# Fitting an antibody to a charged surface on O27280

How does an antibody grip a surface that water already solvates well? Our site, on the protein with UniProt accession O27280, is crowded with carboxylates, interspersed with basic side chains and a few hydrophobic ones. Burying a charge costs energy unless the binder offers it a new partner.

The target sequence is: MDSMNVPEVLEIKRIVEESESVKTFIFSWDFRREVRPGQFVMVWDFRDEKPMSVSLIDPVRSEIGISIRRVGEFTDRVHGLSEGDLLGIRGPYGRGFELMGRDILLVGGGIGMAPLAALADEATARGMRVDALVAARTADELLFLDRLEAAGVNISTCTDDGSCGFKGFAHERLLTLEENHDMAAVCGPEPMMFQVMRILDERDVPAQLSLERYMKCAVGICGQCCLDDTGFRVCAEGPVFWSQELSRVREFGRYRRDPAGRRVPW

The starting antibody Fv is: VH: QVQLVQSGAEVKKPGSSVKVSCKASGGTFRSYGISWVRQAPGQGLEWMGRIIPRFGRANYAQKFQGRVTITADKSTSTAYMELSSLRSEDTAVYYCARDYQYEGHFDPWGQGTAVTVSS VL: DIQMTQSPSSLSASVGDRVTITCRASQSISSYLSWYQQKPGKAPKLLIYAASSLQSGVPSRFSGSGSGTDFTLTITSLQPEDFATYYCQQSDDTPRTFGQGTKVEIK

In silico complex, binder last:
């Protein structure tokens, strides 16, 4: 059924506090609308609508989870909601991650771990070995560790301030890890993803990276989510891209655009 | 793997309080919950409350509200349960357990701390 | 509070028997149910979580089934080490609640 142009109003079934700034909102979901790790939804609070990562995909319980970081007025309002309150959801949209091989590396920074947590569940269910490098500024901002451990994921952590695990950036930690993966999936701040992609390319590890851009329509017609140089629409051809696809994009890792289309340094 | 080690057995008088410790090793202590469950002699299991050390806030079963305090010290990876105004019916073995946030089951459990309340 | 009622409260069985223990919730708990084994003087041990998921290191003779309000723990070939008390526990709502226990004794 194709109802992605009209939000479905759903009741918040459960709220999981992931950190002081991140909550996961869980809804009942009819999986005749399939959801893949790496796809996103547009969340509508009846005033505004923003793209959000799907972090939990549970067909057995007919549940999805959407993880939302508090960063502004929209997300402040959503974080103020309680179980039983309503949100509009349209989607899912975009291209999800594709699994290959038997050994996968996940590299996530901050809220970027959300789609990777969903991917980790699918990979472990297929019997793959999953290693995750989870990065944040501080120990209290490391996301999904309890859930990843429960799924049997091998976790390495890094924090900018050294409060948990390796002190430093994700790409610095990656240099000290084993080079034995069949593929990698990467999501987080774009400068981090650029550095991680360069290392993975040198190691000949196929990598998929999930990008964020400004979105309005989410179905590829308005052009607000386009990448420079290629014209790829993040909402239609992405948000997940192979590293080879991104190697032709000068914008990636170097600058971004504000909602008015102006270049802004990272 | 997470391991939980509790403080030793205690004998207490009615009206006093007891504070049981639960030292964790393994995993990221801040990220998982610690629940407290008690078992009176010959009886079943009774959930008392939990804490997630990252937030420092505890939730309590209504039965124990006002008498139990659950805390965590992130620097020593130790959770504590303090039960006040002890009565003879508080005689029990007190367990701490790792509490999985999404699924809500308990694994592993501490070895238990026997608390005997007698005059 | 969600009440969890186990049946039977005790049973006697022989090595090799198939044993079935039931647990009923006072309201739907979806699949937020776990099973524990407890031997005298020991802490409970997790057997099953999410109604049917076998914990790592637990023998495959243990299985769980059910959803909603009615759940079952099955031991397909009882072994000497399986004589213990078994508890179900719901995690759908706060407070977490346990069944009253089922004691499995040697016949």
């Amino acid at each position: 059924m194709d109802s992605m142009n009209v939000p479905e109003v759903l009741e918040i079934k459960r709220i999981v506090e992931e950190s002081e700034s991140v909550k996961t909102f869980i809804f009942s979901w009819d999986f005749r609308r399939e959801v893949r790790p790496g796809q996103f939804v547009m969340v509508w609070d009846f005033r505004d609508e923003k793209p959000m990562s799907v972090s939990l995909i549970d067909p057995v319980r007919s549940e999805i989870g959407i993880s939302i970081r508090r960063v502004g007025e929209f997300t402040d309002r959503v974080h103020g909601l309680s179980e039983g309150d309503l949100l509009g959801i349209r989607g899912p949209y975009g291209r999800g991650f594709e699994l290959m091989g038997r050994d996968i590396l996940l590299v996530g920074g901050g809220i970027g771990m959300a789609p990777l947590a969903a991917l980790a569940d699918e990979a472990t269910a297929r019997g793959m070995r999953v290693d995750a490098l989870v990065a944040a500024r501080t120990a209290d901002e490391l996301l999904f560790l309890d859930r990843l451990e429960a799924a049997g994921v091998n976790i390495s952590t890094c924090t900018d301030d050294g409060s948990c695990g390796f002190k430093g950036f994700a790409h610095e930690r990656l240099l000290t890890l084993e080079e034995n993966h069949d593929m990698a999936a990467v999501c987080g701040p774009e400068p981090m993803m650029f550095q991680v992609m360069r290392i993975l390319d040198e190691r000949d590890v196929p990598a998929q990276l999930s990008l964020e851009r400004y979105m309005k329509c989410a179905v590829g017609i308005c052009g607000q989510c386009c990448l420079d140089d290629t014209g790829f629409r993040v909402c239609a051809e992405g948000p997940v891209f192979w590293s080879q696809e991104l190697s032709r994009v000068r914008e990636f890792g170097r600058y971004r655009r504000d909602p008015a289309g102006r270049r802004v340094p990272w | 793997q997470v391991q939980l080690v509790q403080s030793g057995a205690e004998v207490k008088k009615p009206g006093s309080s007891v504070k049981v410790s639960c030292k964790a090793s393994g995993g990221t202590f801040r990220s998982y919950g610690i629940s407290w469950v008690r078992q009176a002699p010959g009886q079943g299991l009774e959930w008392m409350g939990r804490i997630i050390p990252r937030f420092g806030r505890a939730n309590y079963a209504q039965k124990f509200q006002g008498r139990v305090t659950i805390t965590a010290d992130k620097s020593t990876s130790t959770a504590y349960m303090e039960l006040s105004s002890l009565r003879s019916e508080d005689t029990a073995v007190y367990y701490c357990a790792r509490d999985y946030q999404y699924e809500g089951h308990f694994d592993p459990w501490g070895q238990g701390t026997a608390v005997t309340v007698s005059s | 509070d969600i009440q969890m009622t186990q049946s039977p409260s005790s049973l006697s069985a022989s090595v090799g028997d198939r044993v079935t223990i039931t647990c009923r919730a006072s309201q739907s708990i979806s699949s937020y149910l776990s099973w524990y084994q407890q031997k005298p003087g020991k802490a409970p041990k997790l057997l099953i979580y999410a109604a049917s998921s076998l914990q790592s290191g637990v023998p495959s003779r243990f299985s769980g089934s059910g959803s909603g309000t009615d759940f079952t723990l099955t031991i397909t070939s009882l072994q000497p080490e399986d004589f213990a008390t078994y508890y179900c526990q719901q995690s759908d709502d706060t407070p977490r609640t346990f069944g009253q226990g089922t004691k499995v004794e040697i016949k």

The structures and binding effects here are a prediction model's educated guesses, and none has been measured. Numbering is sequential along each chain. Antibody residues carry the label VH or VL, and unlabelled residues belong to the target.

## Variant 1: VH Y100V

We begin in CDR-H3 with VH Y100V, and predicted binding is essentially unchanged. The tyrosine rests against target Ala150, whereas the smaller valine finds no lasting partner. Elsewhere, VH Arg30 trades its salt bridge with Asp140 for bridges with Asp146 and Glu149. The ring seems dispensable, but the starting design remains the running best.

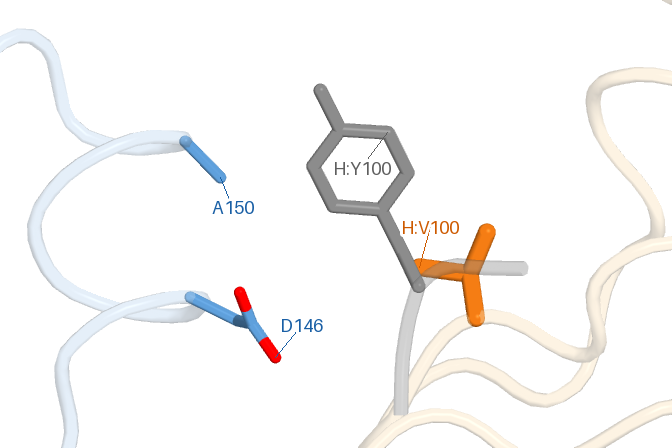
VH Y100V beside Asp146 and Ala150, with the old side chain gray, the new one orange and target residues blue. Throughout, dashed lines are the polar contacts of just the one model drawn; the text counts only contacts that most of the models share.

## Variant 2: VH R57Y and VH Y100D

Together, VH R57Y in CDR-H2 and VH Y100D are predicted to improve binding slightly. The salt bridge to Glu17 and the contact with Ala150 disappear, and neither new side chain settles on the target. However, VH Tyr102 gains contact with Ile26 and Leu56 and a hydrogen bond to Arg147, which may offset those losses. Both substitutions enter the running best.

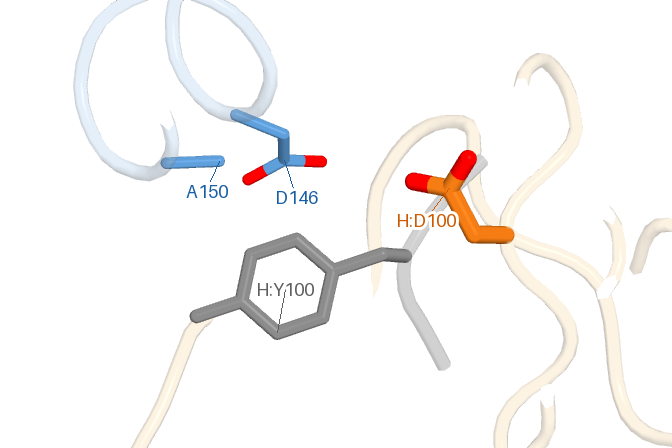
VH Y100D with target Asp146 and Ala150.

## Variant 3: VH R30K and VH Q101H

With VH R30K in CDR-H1 and VH Q101H in CDR-H3, predicted binding is sharply reduced. In the running best, VH Arg30 only grazes Asp146, while VH Gln101 lies against Val16 and Glu17 and hydrogen-bonds to the latter's backbone. A rigid imidazole may not reproduce that fit. But this variant cannot be placed reliably on the target, so the cause stays open. We keep neither substitution.

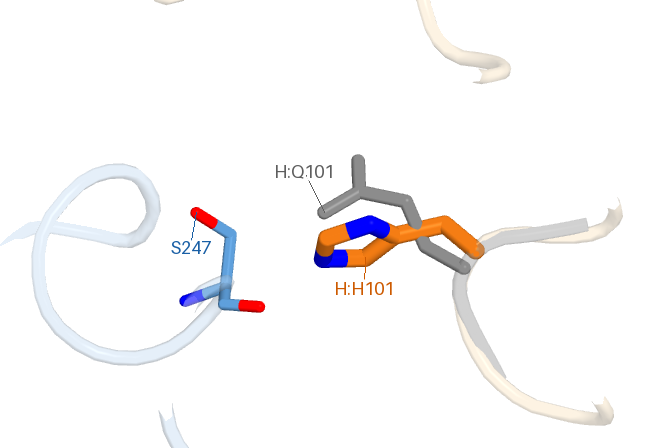
VH Q101H with target Ser247, the old binder superimposed on the new pose.

## Variant 4: VH Y57R and VH D100A

Next come VH Y57R and VH D100A, a pair predicted to strengthen binding. Where tyrosine had no stable partner, the restored arginine forms a salt bridge with Glu17, despite the nearby positive charge of Lys23. Alanine, like the aspartate it replaces, stays unengaged, while VH Ser31 and VH Tyr32 gain contacts with Asp146. Better pairing of these carboxylates plausibly explains the gain. The new running best differs from the start only by VH Y100A.

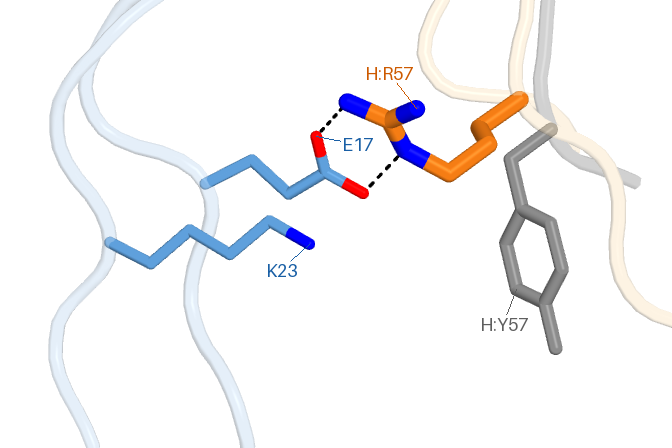
VH Y57R with target Glu17 and Lys23.

## Variant 5: VH R54N and VL S31Y

Combining VH R54N in CDR-H2 with VL S31Y in CDR-L1 is predicted to impair binding severely. VH Arg54 holds Asp140 through a salt bridge and a backbone hydrogen bond, and the short, neutral asparagine keeps neither. VL Tyr31 gives up serine's hydrogen bonds to Arg61, instead leaning on that residue and bonding to Glu63. VH Tyr102 also loses its hold on Arg147. Either substitution could be responsible, and both are dropped.

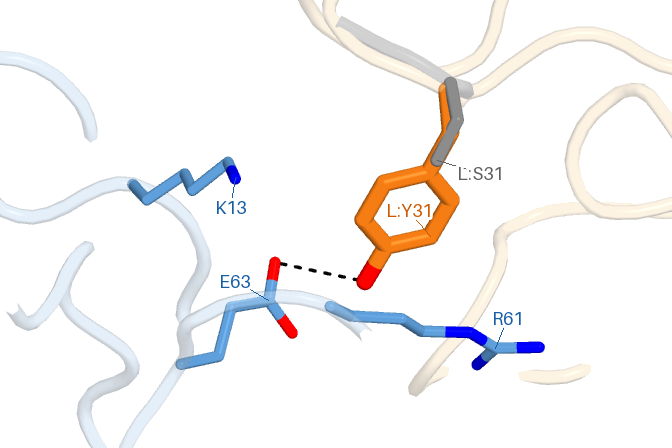
VL S31Y with target Lys13, Arg61 and Glu63, the old binder superimposed on the new pose.

## Variant 6: VH R54V and VH A100D

The pair VH R54V and VH A100D is predicted to weaken binding. Valine has neither the reach nor the charge to replace arginine at Asp140, and VH position 100 stays unengaged with either side chain. A second setback on replacing VH Arg54 suggests that it matters, although neither variant changes it alone. The running best stands.

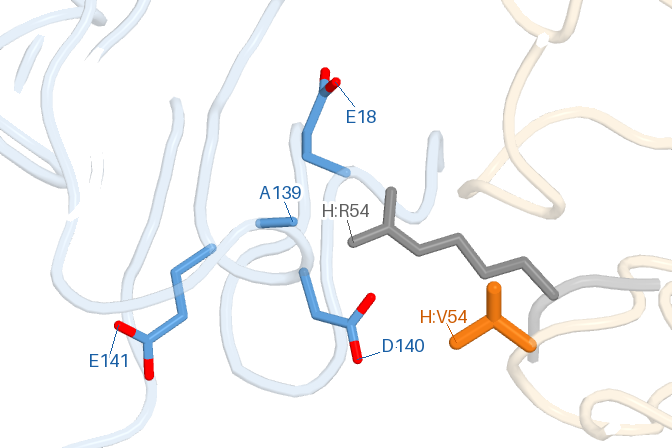
VH R54V with target Glu18, Ala139, Asp140 and Glu141.

## Variant 7: VH A100D and VL Y32W

When VH A100D comes with VL Y32W in CDR-L1, predicted binding is reduced. VH position 100 again finds no partner. Tryptophan spreads across Arg14, Arg61 and Glu63 but loses tyrosine's hydrogen bond to Glu63, and neighbouring VL Ser31 loses its bonds to Arg61. A larger ring seems a poor exchange for those polar contacts, and we leave this variant behind.

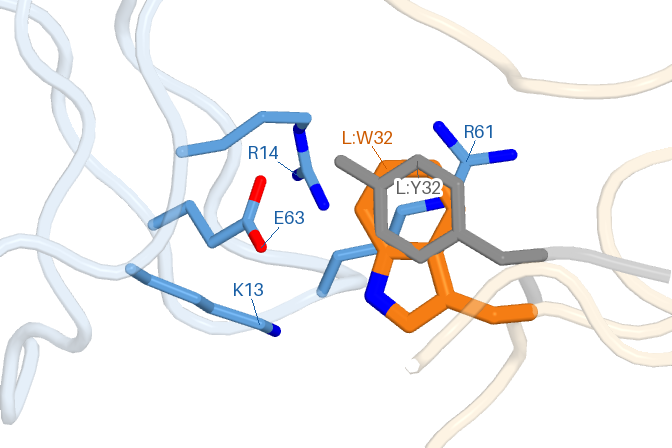
VL Y32W with target Lys13, Arg14, Arg61 and Glu63.

## Variant 8: VH R30S and VH F55Y

Now take VH R30S with VH F55Y in CDR-H2, a combination predicted to weaken binding greatly. In the running best, VH Arg30 forms salt bridges with Asp146 and Glu149 on a target helix, and serine loses both. VH Ser31 also stops bonding to Asp146. VH Tyr55 keeps phenylalanine's contact with Glu17 and Glu20 and adds hydrogen bonds to the backbone of Ser19 and Glu20. Lost charge pairing is a likely cause, though the tyrosine may contribute. Neither substitution is kept.

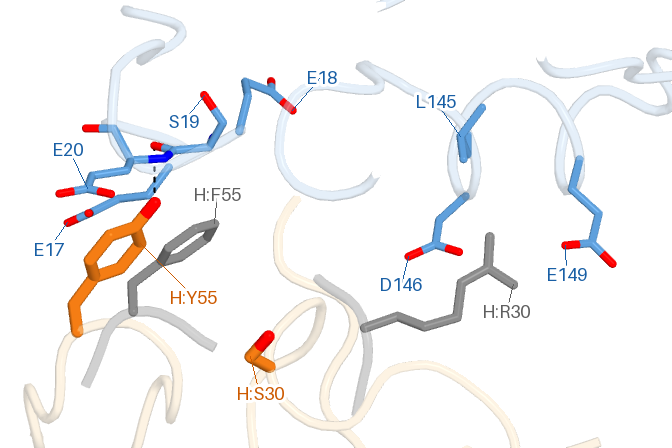
VH F55Y and VH R30S with target residues including Glu17, Ser19, Glu20, Asp146 and Glu149.

## Variant 9: VH T28S and VH A100D

With VH T28S in CDR-H1 and VH A100D, predicted binding is improved, and both join the running best. Neither position holds the target before or after, so the contacts do not explain the gain. Since VH Asp100 is acceptable here, suspicion in variants 6 and 7 shifts toward VH R54V and VL Y32W.

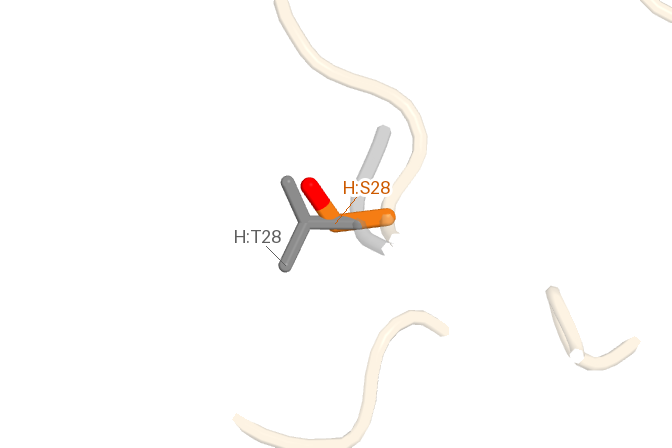
VH T28S, with no target residue near enough to draw.

## Variant 10: VH S31T and VH F55T

Introducing VH S31T and VH F55T leaves predicted binding about the same. VH Thr31 preserves serine's hydrogen bonds to Asp146 and also touches Glu18. VH Thr55 exchanges the ring's contact with Glu17, Ser19 and Glu20 for a smaller, hydrogen-bonded contact with Glu17. Meanwhile, VH Arg54 shifts its backbone partner from Asp140 to Glu18. These exchanges may balance out, and the running best stays.

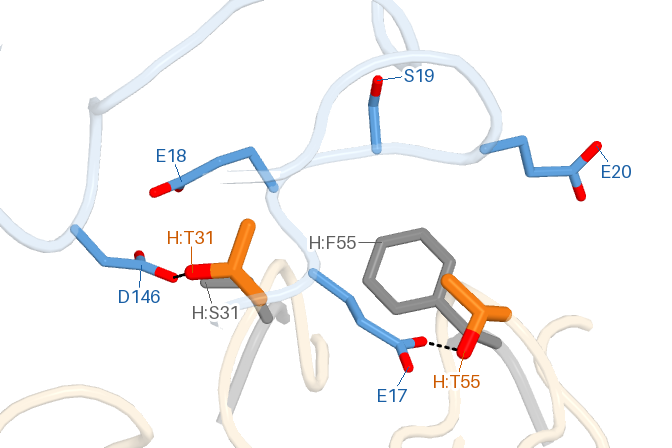
VH F55T and VH S31T with target Glu17, Glu18, Ser19, Glu20 and Asp146.

## Variant 11: VH S28T and VL S56T

For VH S28T with VL S56T in CDR-L2, predicted binding is effectively unchanged. Each adds a methyl group where neither the old nor the new residue engages the target, so there is presumably little to gain or lose. Neither is carried forward.

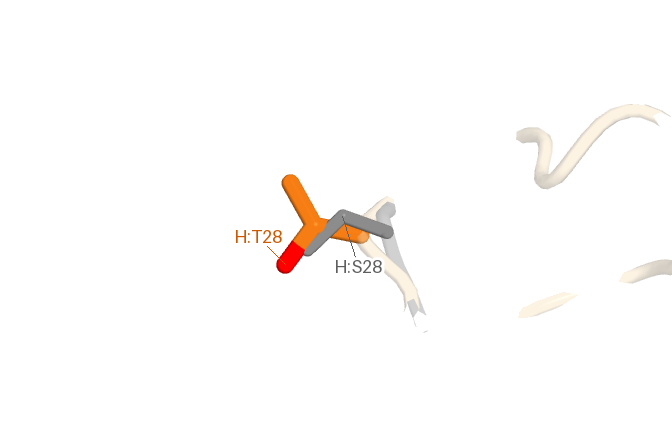
VH S28T, with no target residue within drawing range.

## Variant 12: VH S31K, VH F55R and VH Y102D

Together, VH S31K, VH F55R and VH Y102D are predicted to impair binding greatly. No dependable pose emerges, so we can reason only from the old contacts. VH Ser31 bonds to Asp146, and VH Phe55 covers Glu17, Ser19 and Glu20. VH Tyr102, in CDR-H3, nestles against Val16, Ile26 and Leu56 while hydrogen-bonding to Glu18 and Arg147. Aspartate probably suits that partly hydrophobic niche poorly, but we cannot separate the three effects. All three substitutions are discarded.

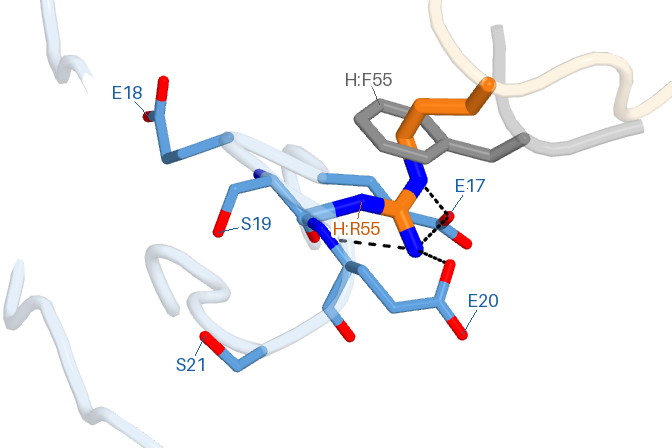
VH F55R with target Glu17 through Ser21.

## Variant 13: VH S28T and VH D99V

Pairing VH S28T with VH D99V in CDR-H3 makes no appreciable difference to predicted binding. Neither position has a persistent target partner in either form, which may be why even removing a charge is tolerated. We stay with the running best.

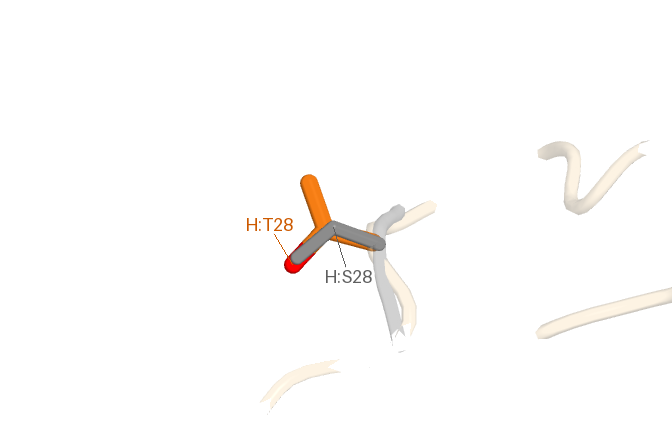
VH S28T, with no target residue close enough to show.

## Variant 14: VH S28T and VH F55T

The combination of VH S28T and VH F55T is predicted to strengthen binding slightly, and both are kept. VH position 28 remains unengaged. VH Thr55 loses the ring's contact with Glu20 but still touches Glu17 and Ser19, and it hydrogen-bonds to Glu17. VH Arg54 exchanges its bond to the Asp140 backbone for bonds to the backbones of Glu18 and Leu142. A small hydroxyl side chain may suit this polar stretch, though the level outcome of variant 10 argues for a modest benefit at most.

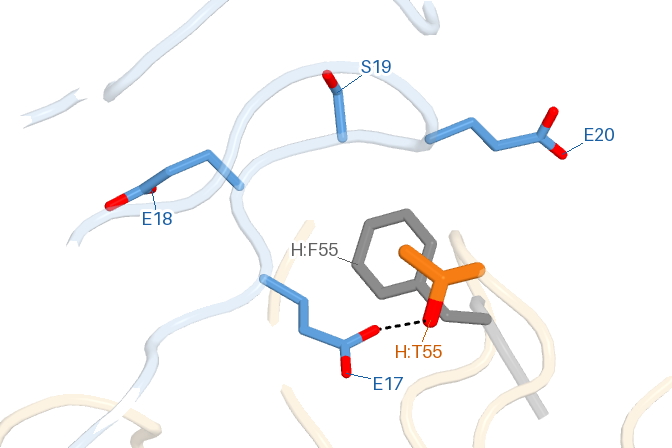
VH F55T with target Glu17, Glu18, Ser19 and Glu20.

## What this target wants from a binder

The overall best is variant 14: VH: QVQLVQSGAEVKKPGSSVKVSCKASGGTFRSYGISWVRQAPGQGLEWMGRIIPRTGRANYAQKFQGRVTITADKSTSTAYMELSSLRSEDTAVYYCARDDQYEGHFDPWGQGTAVTVSS VL: DIQMTQSPSSLSASVGDRVTITCRASQSISSYLSWYQQKPGKAPKLLIYAASSLQSGVPSRFSGSGSGTDFTLTITSLQPEDFATYYCQQSDDTPRTFGQGTKVEIK

It differs from the start only by VH F55T and VH Y100D, yet predicted binding is greatly improved, and the interface is modelled with confidence.

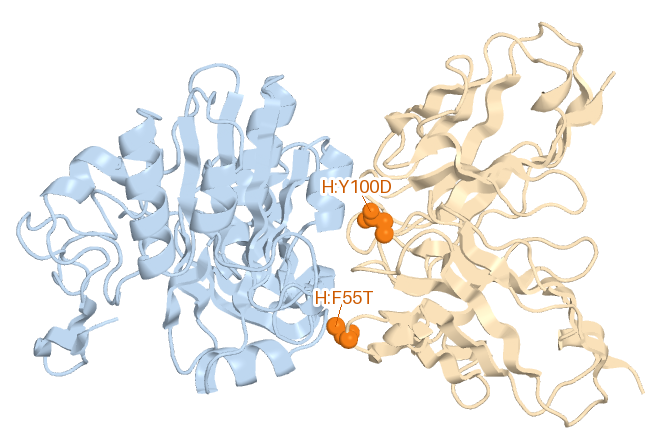
The whole final complex, with the target pale blue, the binder pale orange and the side chains that differ from the start as orange spheres.

The predictions favor long, positive side chains facing the acidic patches: VH Arg30 at Asp146 and Glu149, VH Arg54 beside Asp140, and framework VH Lys74 paired with that same aspartate. VH Arg57 pairs with Glu17, although variant 2 manages without it. At the hydrophobic patch around Val16, they favor keeping VH Gln101 and VH Tyr102, which combine close packing with hydrogen bonds.

Hydroxyl groups serve much of the remaining modelled interface: VH Ser31 at Asp146, VH Thr55 at Glu17, VL Ser31 at Arg61, and VL Tyr32 at Arg14 and Glu63. The target's basic residues also meet carboxylates, with VH Glu103 at Arg61 and VL Asp92 at Lys13 and Arg14. VH position 100 appears to prefer alanine or aspartate to tyrosine, for reasons its own contacts do not reveal.

Because every setback involves several substitutions, the warnings are inferences. Still, the predictions favor designs that avoid shortening VH Arg30 or VH Arg54, enlarging VL Ser31 or VL Tyr32, or disturbing VH Gln101 and VH Tyr102.